# Reshaping a nanobody against a Streptomyces HEAT repeat protein

Our target was a HEAT repeat-containing protein from Streptomyces: MHEEPPPSPTALEPAEHTRFTEHLHALATVHPAEEAALIHRILTDDPDRTMARSAVLRHLDRRGEELRGASESTRNEWRVTMTKALTTADDPYLTDRLADWTFLHTLPEDPSPLSTASTWLQRRLAETPGTPTPLLTHLSEHGRTRRIRTTAARALELEAQRKRPGSSIRPVTSTS

The starting nanobody, numbered sequentially along its chain, was: EVQLVESGGGLVQAGGSLRLSCVASGIFSGFLFMAWYRQPPGNERDWVATIMGSRLTYADSVKGRFTVSRDNAKNTLYLQMNSLEPEDTATYYCWDPQNQIWGQGTLVTVSS

In silico complex, binder last:
Amino acid sequence: MHEEPPPSPTALEPAEHTRFTEHLHALATVHPAEEAALIHRILTDDPDRTMARSAVLRHLDRRGEELRGASESTRNEWRVTMTKALTTADDPYLTDRLADWTFLHTLPEDPSPLSTASTWLQRRLAETPGTPTPLLTHLSEHGRTRRIRTTAARALELEAQRKRPGSSIRPVTSTS
Amino acid sequence: EVQLVESGGGLVQAGGSLRLSCVASGIFSGFLFMAWYRQPPGNERDWVATIMGSRLTYADSVKGRFTVSRDNAKNTLYLQMNSLEPEDTATYYCWDPQNQIWGQGTLVTVSS
């Protein structure tokens, strides 16, 4: 009565992957007042520090994206809360990502700090609508990877087209 | 509202050292992303150094002589300036990009 072998062993996923998924779910539903405490528990209680860090990193990136449209007061409260949680957990990698999000939320025009900016930050800047021209210029010339340089150059071209007299971007609500 | 106050400037002879402080008040995110600038007399502001999380970046003219550090318990950012030269004479400012706020500045005069 034996059929062919089961098609997939996906039910055998490693425990650290299961905990990672559980962390993502818990972080996605956490109340803001409890966010810092949950992050601290994930980072201290999970025996797989790499997977735990990855879950918190995904959460920081999700929250960083959501907060792009928030008030500066709301972003500042989040940064204060996250700084406490991440410093207490003594995780400089996550603290550096929070600093990168601070740069992305601020978009300062001075490109001088970009000389040591992470590849992740450089890529996100090149991809972000509204990144200031001086930053895009720096990335197009000095970006860490060819993809970053090419993406920044394309963003500069699009920006130049929008600024020329008589140039127009097609309306978002086109008729047809 | 965040405010920044620099202090520690003064008159120093070439080769000397000073430590500048930038104290933040208000709701503050612990100096995740901060910078030092300076404005020499009669000139535009020049970038000096930036701290972004654990990463420090310095202008070539100060690299190896200046060091940025912070003490989050005191809400203070420091600029340690060693081997000072007359061309380091300037008003020094801390800059908070996230709140777009400058300090009032502290004057450093380096005599030859």

Every structure here was computed, and every verdict came from a predicted interface rather than a measured affinity.

## 1. p.Met52His

We looked first at p.Met52His, and the prediction was sharply reduced binding. In the parent, our best design so far, Met52 of CDR2 rested against target Ala99 and Phe103. With histidine, no reliable complex emerged. A rigid, polar ring probably suited this greasy helical patch less than a flexible methionine.

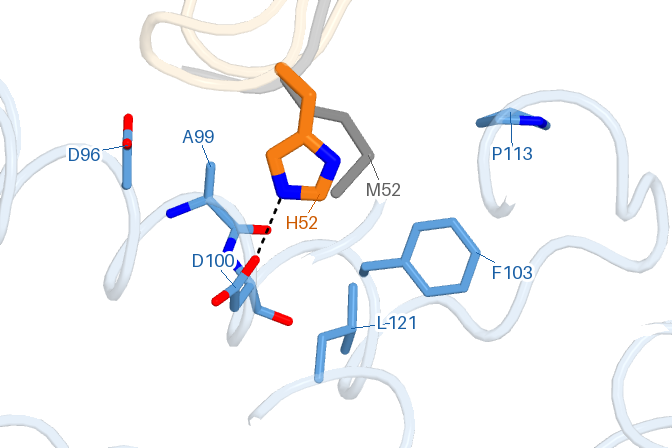
Here is p.Met52His, old side chain gray and new orange, with target residues including Ala99 and Phe103 in blue. Dashes in these pictures mark polar contacts in a single prediction; the discussion ignores those that don't recur across predictions.

## 2. p.Ser29Asp/p.Met52Ser

Variant p.Ser29Asp/p.Met52Ser was predicted to bind far more loosely than the parent. Ser29, in CDR1, had touched target Arg79 and Val80 and hydrogen-bonded through its backbone to Thr83. The variant could not be placed with confidence. Losing methionine's nonpolar bulk was again a plausible cause, though the aspartate may have contributed.

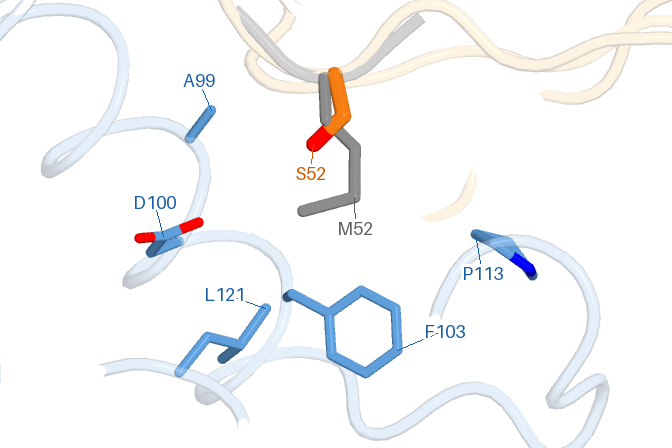
The p.Met52Ser replacement is laid onto the parent's pose, near target Ala99 and Phe103.

## 3. p.Ser54Glu

For binding to the target, p.Ser54Glu was predicted to be detrimental. Ser54, in CDR2, had hydrogen-bonded to target Asp96 through both backbone and side chain. Glutamate kept only the backbone bond and reached target Pro92, while binder Trp47 picked up target Pro113. Apparently, that packing could not make up for trading a hydroxyl for a negative charge beside an aspartate.

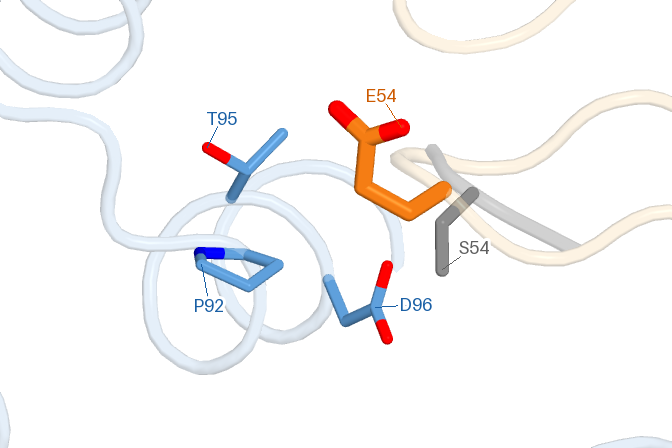
This is p.Ser54Glu beside target Pro92, Thr95 and Asp96.

## 4. p.Phe33Val/p.Asn99Asp

We turned to p.Phe33Val/p.Asn99Asp, where the prediction was much weaker binding. Phe33, in CDR1, had spanned target Thr102, Phe103 and Pro108; valine reached only Ala99 and Thr102. In CDR3, Asn99 had lacked a steady partner, and aspartate merely grazed target Asn76. The missing aromatic ring seemed the likelier cause, although neither replacement was tested alone.

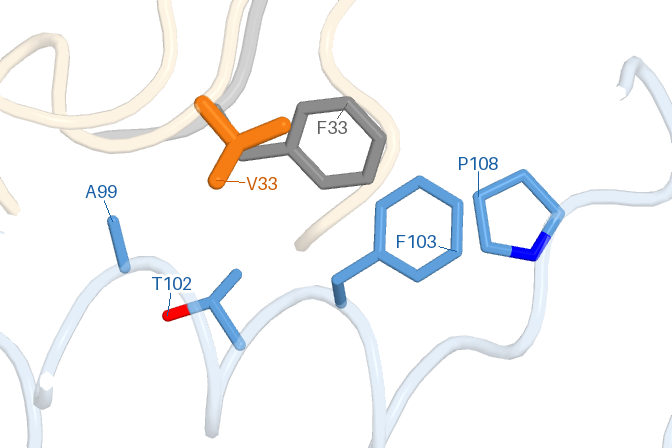
Here p.Phe33Val appears with target Ala99, Thr102, Phe103 and Pro108.

## 5. p.Thr57Ser

Variant p.Thr57Ser was predicted to bind more tightly than the parent. This CDR2 position kept its hydrogen bond to target Thr116 and now also packed against it, while framework Tyr37 added packing against target Asp110. Shedding a methyl group while keeping the hydroxyl may have let the surfaces settle closer. This variant became the parent.

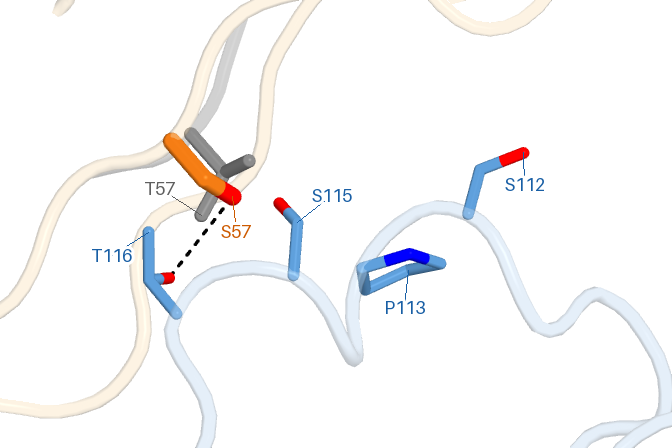
This view shows p.Thr57Ser with target Ser112, Pro113, Ser115 and Thr116.

## 6. p.Leu32Glu

For predicted binding, p.Leu32Glu was harmful. Leu32, in CDR1, had nestled against target Leu98 and Ala99. The nanobody now adopted a different pose, with glutamate touching and hydrogen-bonding to target Thr119. Presumably the original nonpolar site was a poor home for a charge.

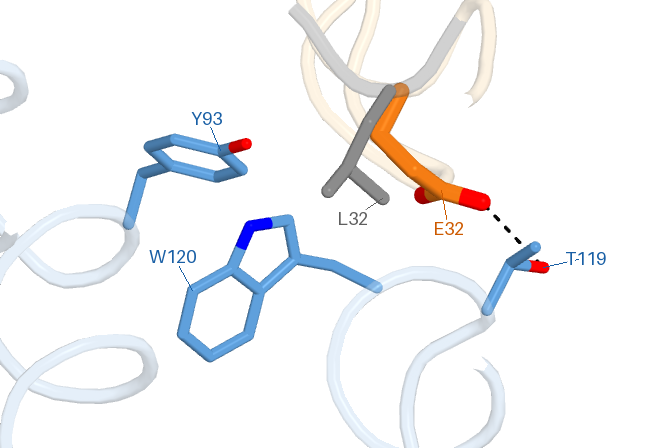
Here is p.Leu32Glu near target Tyr93, Thr119 and Trp120, with the parent laid onto the new pose.

## 7. p.Thr50Met/p.Gly53Gln

Next came p.Thr50Met/p.Gly53Gln, and predicted binding fell steeply. Within CDR2, Thr50 had leaned on target Pro113, and Gly53 had skimmed target Thr95, Asp96 and Ala99. No dependable arrangement was found for the variant. Both replacements added bulk, so crowding at either site was possible.

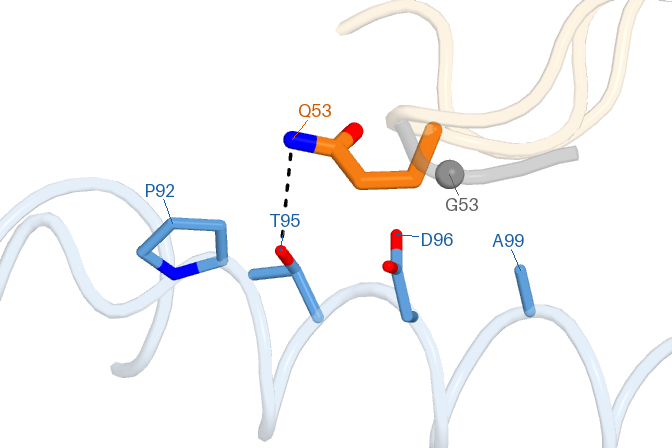
The p.Gly53Gln replacement appears beside target Pro92, Thr95, Asp96 and Ala99.

## 8. p.Ser54Arg

Variant p.Ser54Arg was modelled as a looser binder than the parent. You might have expected a salt bridge with target Asp96, but arginine behaved like the earlier glutamate: it touched target Pro92 and kept only the backbone bond to Asp96. Since both charges fared worse, serine's small hydrogen-bonding side chain was probably what mattered.

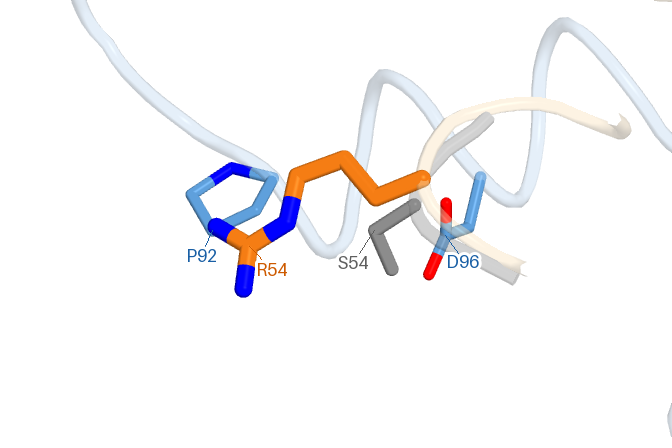
This is p.Ser54Arg with target Pro92 and Asp96.

## 9. p.Ser29Ala/p.Phe33Gly

For binding, p.Ser29Ala/p.Phe33Gly was predicted to be severely detrimental. These CDR1 residues had engaged the target around Arg79 and Phe103, respectively, and the variant found no convincing position. As with valine, removing the Phe33 ring was a reasonable suspect, but the alanine's share remained unknown.

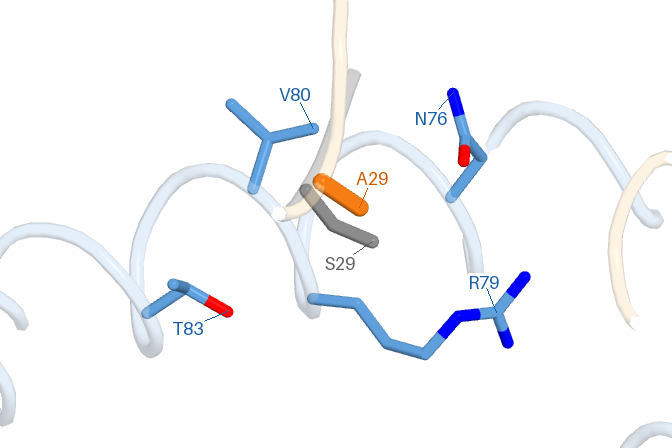
Here p.Ser29Ala is shown with target Asn76, Arg79, Val80 and Thr83.

## 10. p.Gly53Arg/p.Leu56Trp

We then examined p.Gly53Arg/p.Leu56Trp, and the prediction was greatly reduced binding. In CDR2, Gly53 had lain lightly against the target helix around Asp96, and Leu56 had brushed target Thr116. The variant's placement was uncertain. Perhaps those light contacts left too little room for such large side chains.

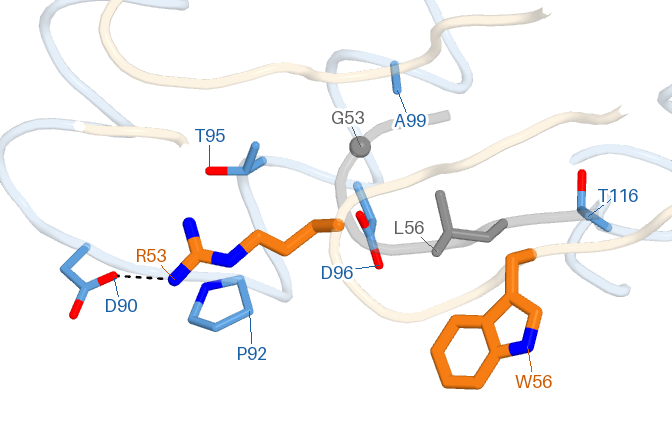
This view shows p.Gly53Arg/p.Leu56Trp with target residues including Thr95, Asp96, Ala99 and Thr116.

## 11. p.Leu32Tyr

Variant p.Leu32Tyr was expected to bind far more loosely than the parent. Tyrosine gave up target Leu98 and Ala99 for Thr83 and Thr95, with a hydrogen bond to Thr87. Meanwhile, binder Ser29 lost its packing against target Arg79, and binder Arg55 its bond to the backbone of target Asp96. The ring seemed too large for leucine's niche, whatever it gained nearby.

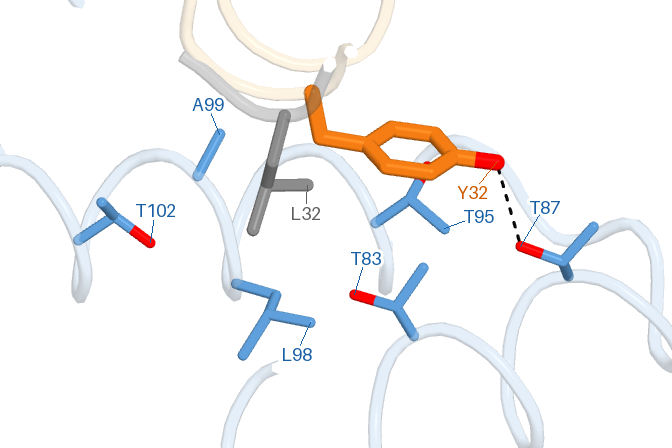
Here is p.Leu32Tyr among target Thr83, Thr87, Thr95, Leu98 and Ala99.

## 12. p.Thr50Arg/p.Arg55Trp

For computed binding, p.Thr50Arg/p.Arg55Trp was very damaging. Arg55, in CDR2, had lain against target Asp96 and formed a salt bridge with Asp100, something tryptophan could not do. The new arginine may also have crowded target Pro113. With no trustworthy complex, both explanations stayed tentative.

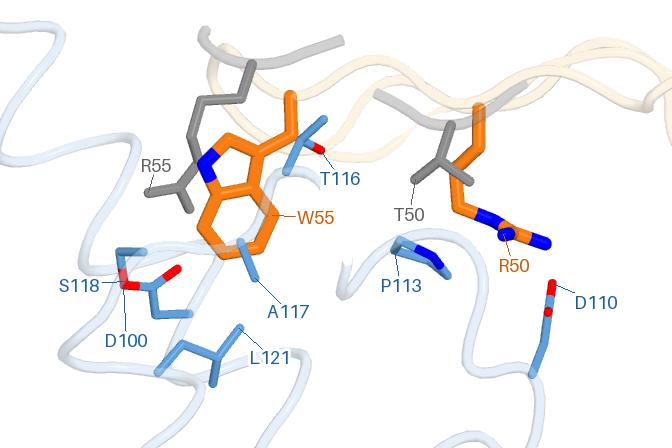
The pair p.Thr50Arg/p.Arg55Trp appears with target residues including Asp100, Asp110, Pro113 and Thr116.

## 13. p.Leu32Trp/p.Gly53Ala

We looked at p.Leu32Trp/p.Gly53Ala, and predicted binding dropped sharply. Both binder positions had faced the target helix around Ala99, and enlarging them left no clear binding mode. That fitted the idea of limited space there, without telling us which replacement cost more.

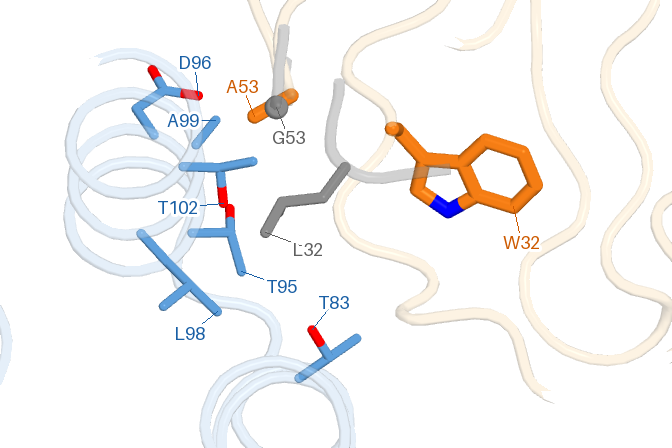
This is p.Leu32Trp/p.Gly53Ala near target Thr95, Asp96, Leu98 and Ala99.

## 14. p.Phe28Trp

Variant p.Phe28Trp was predicted to bind about as well as the parent. Either ring at this CDR1 position only grazed target Val80, which probably explained the tolerance. Binder Arg55 lost its bond to the backbone of target Asp96, at little apparent cost. The parent kept its phenylalanine.

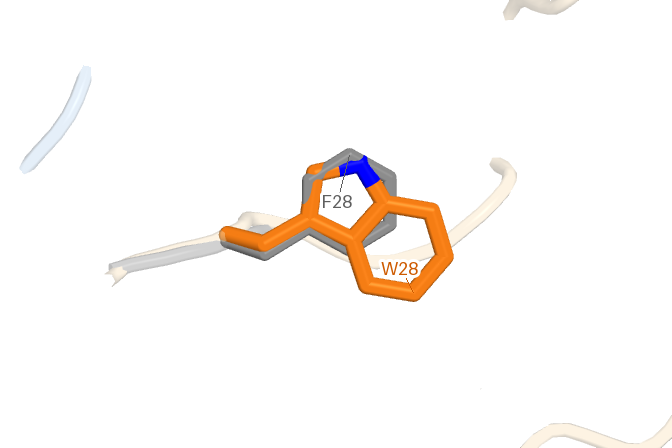
Here is p.Phe28Trp, with no target residue close enough to draw.

## 15. p.Ser29Pro/p.Gln100Gly

For binding to the target, p.Ser29Pro/p.Gln100Gly was predicted to be beneficial. Proline kept the backbone bond to target Thr83 and extended the packing from Arg79 to Asn76 and Val80. Target Arg79 also gained contact with binder Leu32 and a bond from the backbone of binder Gln98, although binder Arg55 lost its bond to the target backbone. In CDR3, glycine gave up Gln100's faint contact with target Thr106.

Proline may have braced CDR1 against the helix, but glycine could also have helped CDR3 relax. Both replacements passed into the new parent.

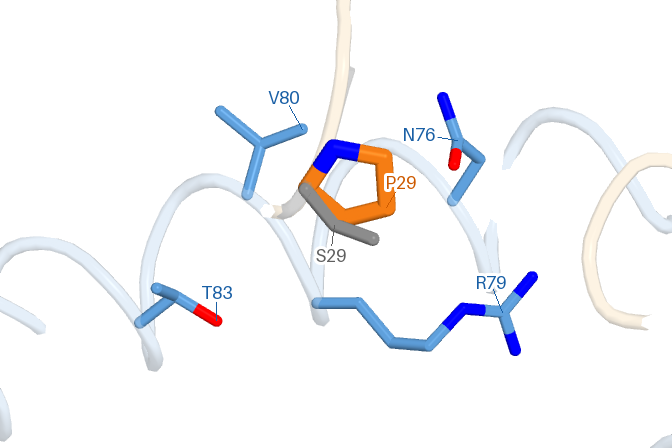
The p.Ser29Pro replacement appears with target Asn76, Arg79, Val80 and Thr83.

## 16. p.Pro29Trp/p.Thr50Asp

We moved to p.Pro29Trp/p.Thr50Asp, and the prediction was far weaker binding. The variant could not be reliably positioned. Tryptophan may have been too bulky for proline's seat by target Arg79 and Val80, and aspartate would have brought a charge to the nonpolar ring of target Pro113. Either could have been responsible.

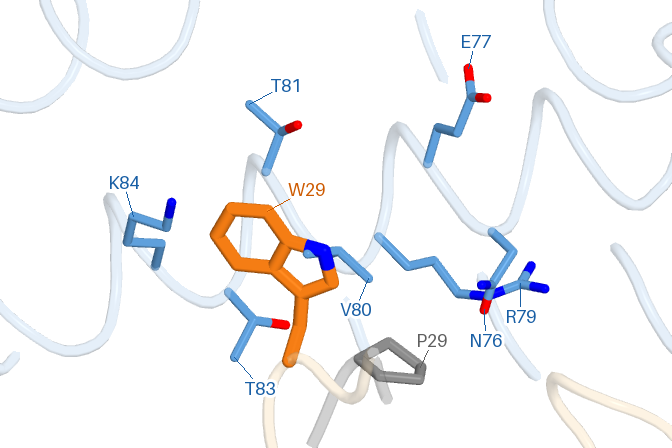
Here p.Pro29Trp is laid onto the parent's pose, near target Asn76, Arg79, Val80 and Thr83.

## 17. p.Leu32Ile/p.Pro97Ile

Variant p.Leu32Ile/p.Pro97Ile was predicted to bind much more loosely than the parent. Binder position 32 kept target Ala99 but exchanged Arg79 and Leu98 for Thr83 and Thr95. Binder Pro29 shifted from target Asn76 and Arg79 toward Thr83 and Lys84, and binder Ile27 lost its backbone bond to Asn76, although binder Arg55 regained its bond to target Asp96. Position 97, in CDR3, only brushed target Thr106 either way. Isoleucine's branch near the backbone may have displaced CDR1, but losing proline's rigidity could also have mattered.

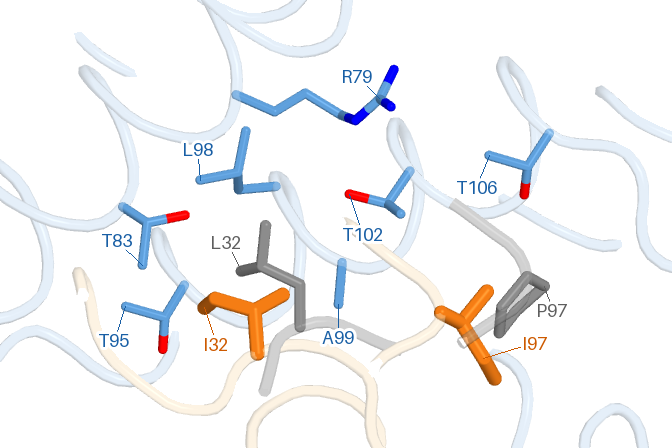
This view shows p.Leu32Ile/p.Pro97Ile with target residues including Arg79, Thr83, Leu98 and Thr106.

## The best design and what the target favored

The best design was variant 15, carrying p.Ser29Pro/p.Thr57Ser/p.Gln100Gly. It had a confidently modelled interface and was predicted to bind far better than the starting nanobody.

Its sequence was: EVQLVESGGGLVQAGGSLRLSCVASGIFPGFLFMAWYRQPPGNERDWVATIMGSRLSYADSVKGRFTVSRDNAKNTLYLQMNSLEPEDTATYYCWDPQNGIWGQGTLVTVSS

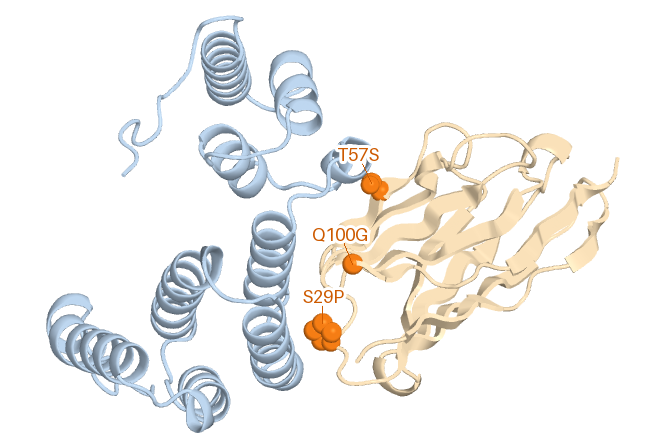
The whole complex shows the target in pale blue, the binder in pale orange and the side chains changed from the start as orange spheres.

So what did the predictions favor? At the centre, they favored well-fitted hydrophobic side chains: binder Leu32 against target Leu98 and Ala99, Phe33 across target Thr102, Phe103 and Pro108, and Met52 against target Ala99 and Phe103. Alongside, binder Pro29, gained together with Gly100, lay on the target helix around Arg79, where binder Ile27 and Gln98 made backbone bonds.

Around that centre, they favored small hydroxyl groups, with binder Ser54 bonding to target Asp96 and Ser57 finally bonding to target Ser115 while touching Thr116. Binder Arg55 supplied a positive charge for target Asp100. Framework Tyr37 and Trp47, never varied, met the target at Asp110, Ser112 and Pro113.

They disfavored charge or an aromatic ring at binder position 32, histidine at 52, and long charged side chains at 54. Shrinking Phe33, enlarging Gly53, or replacing Thr50 or Arg55 also looked risky, though that evidence came only from paired replacements.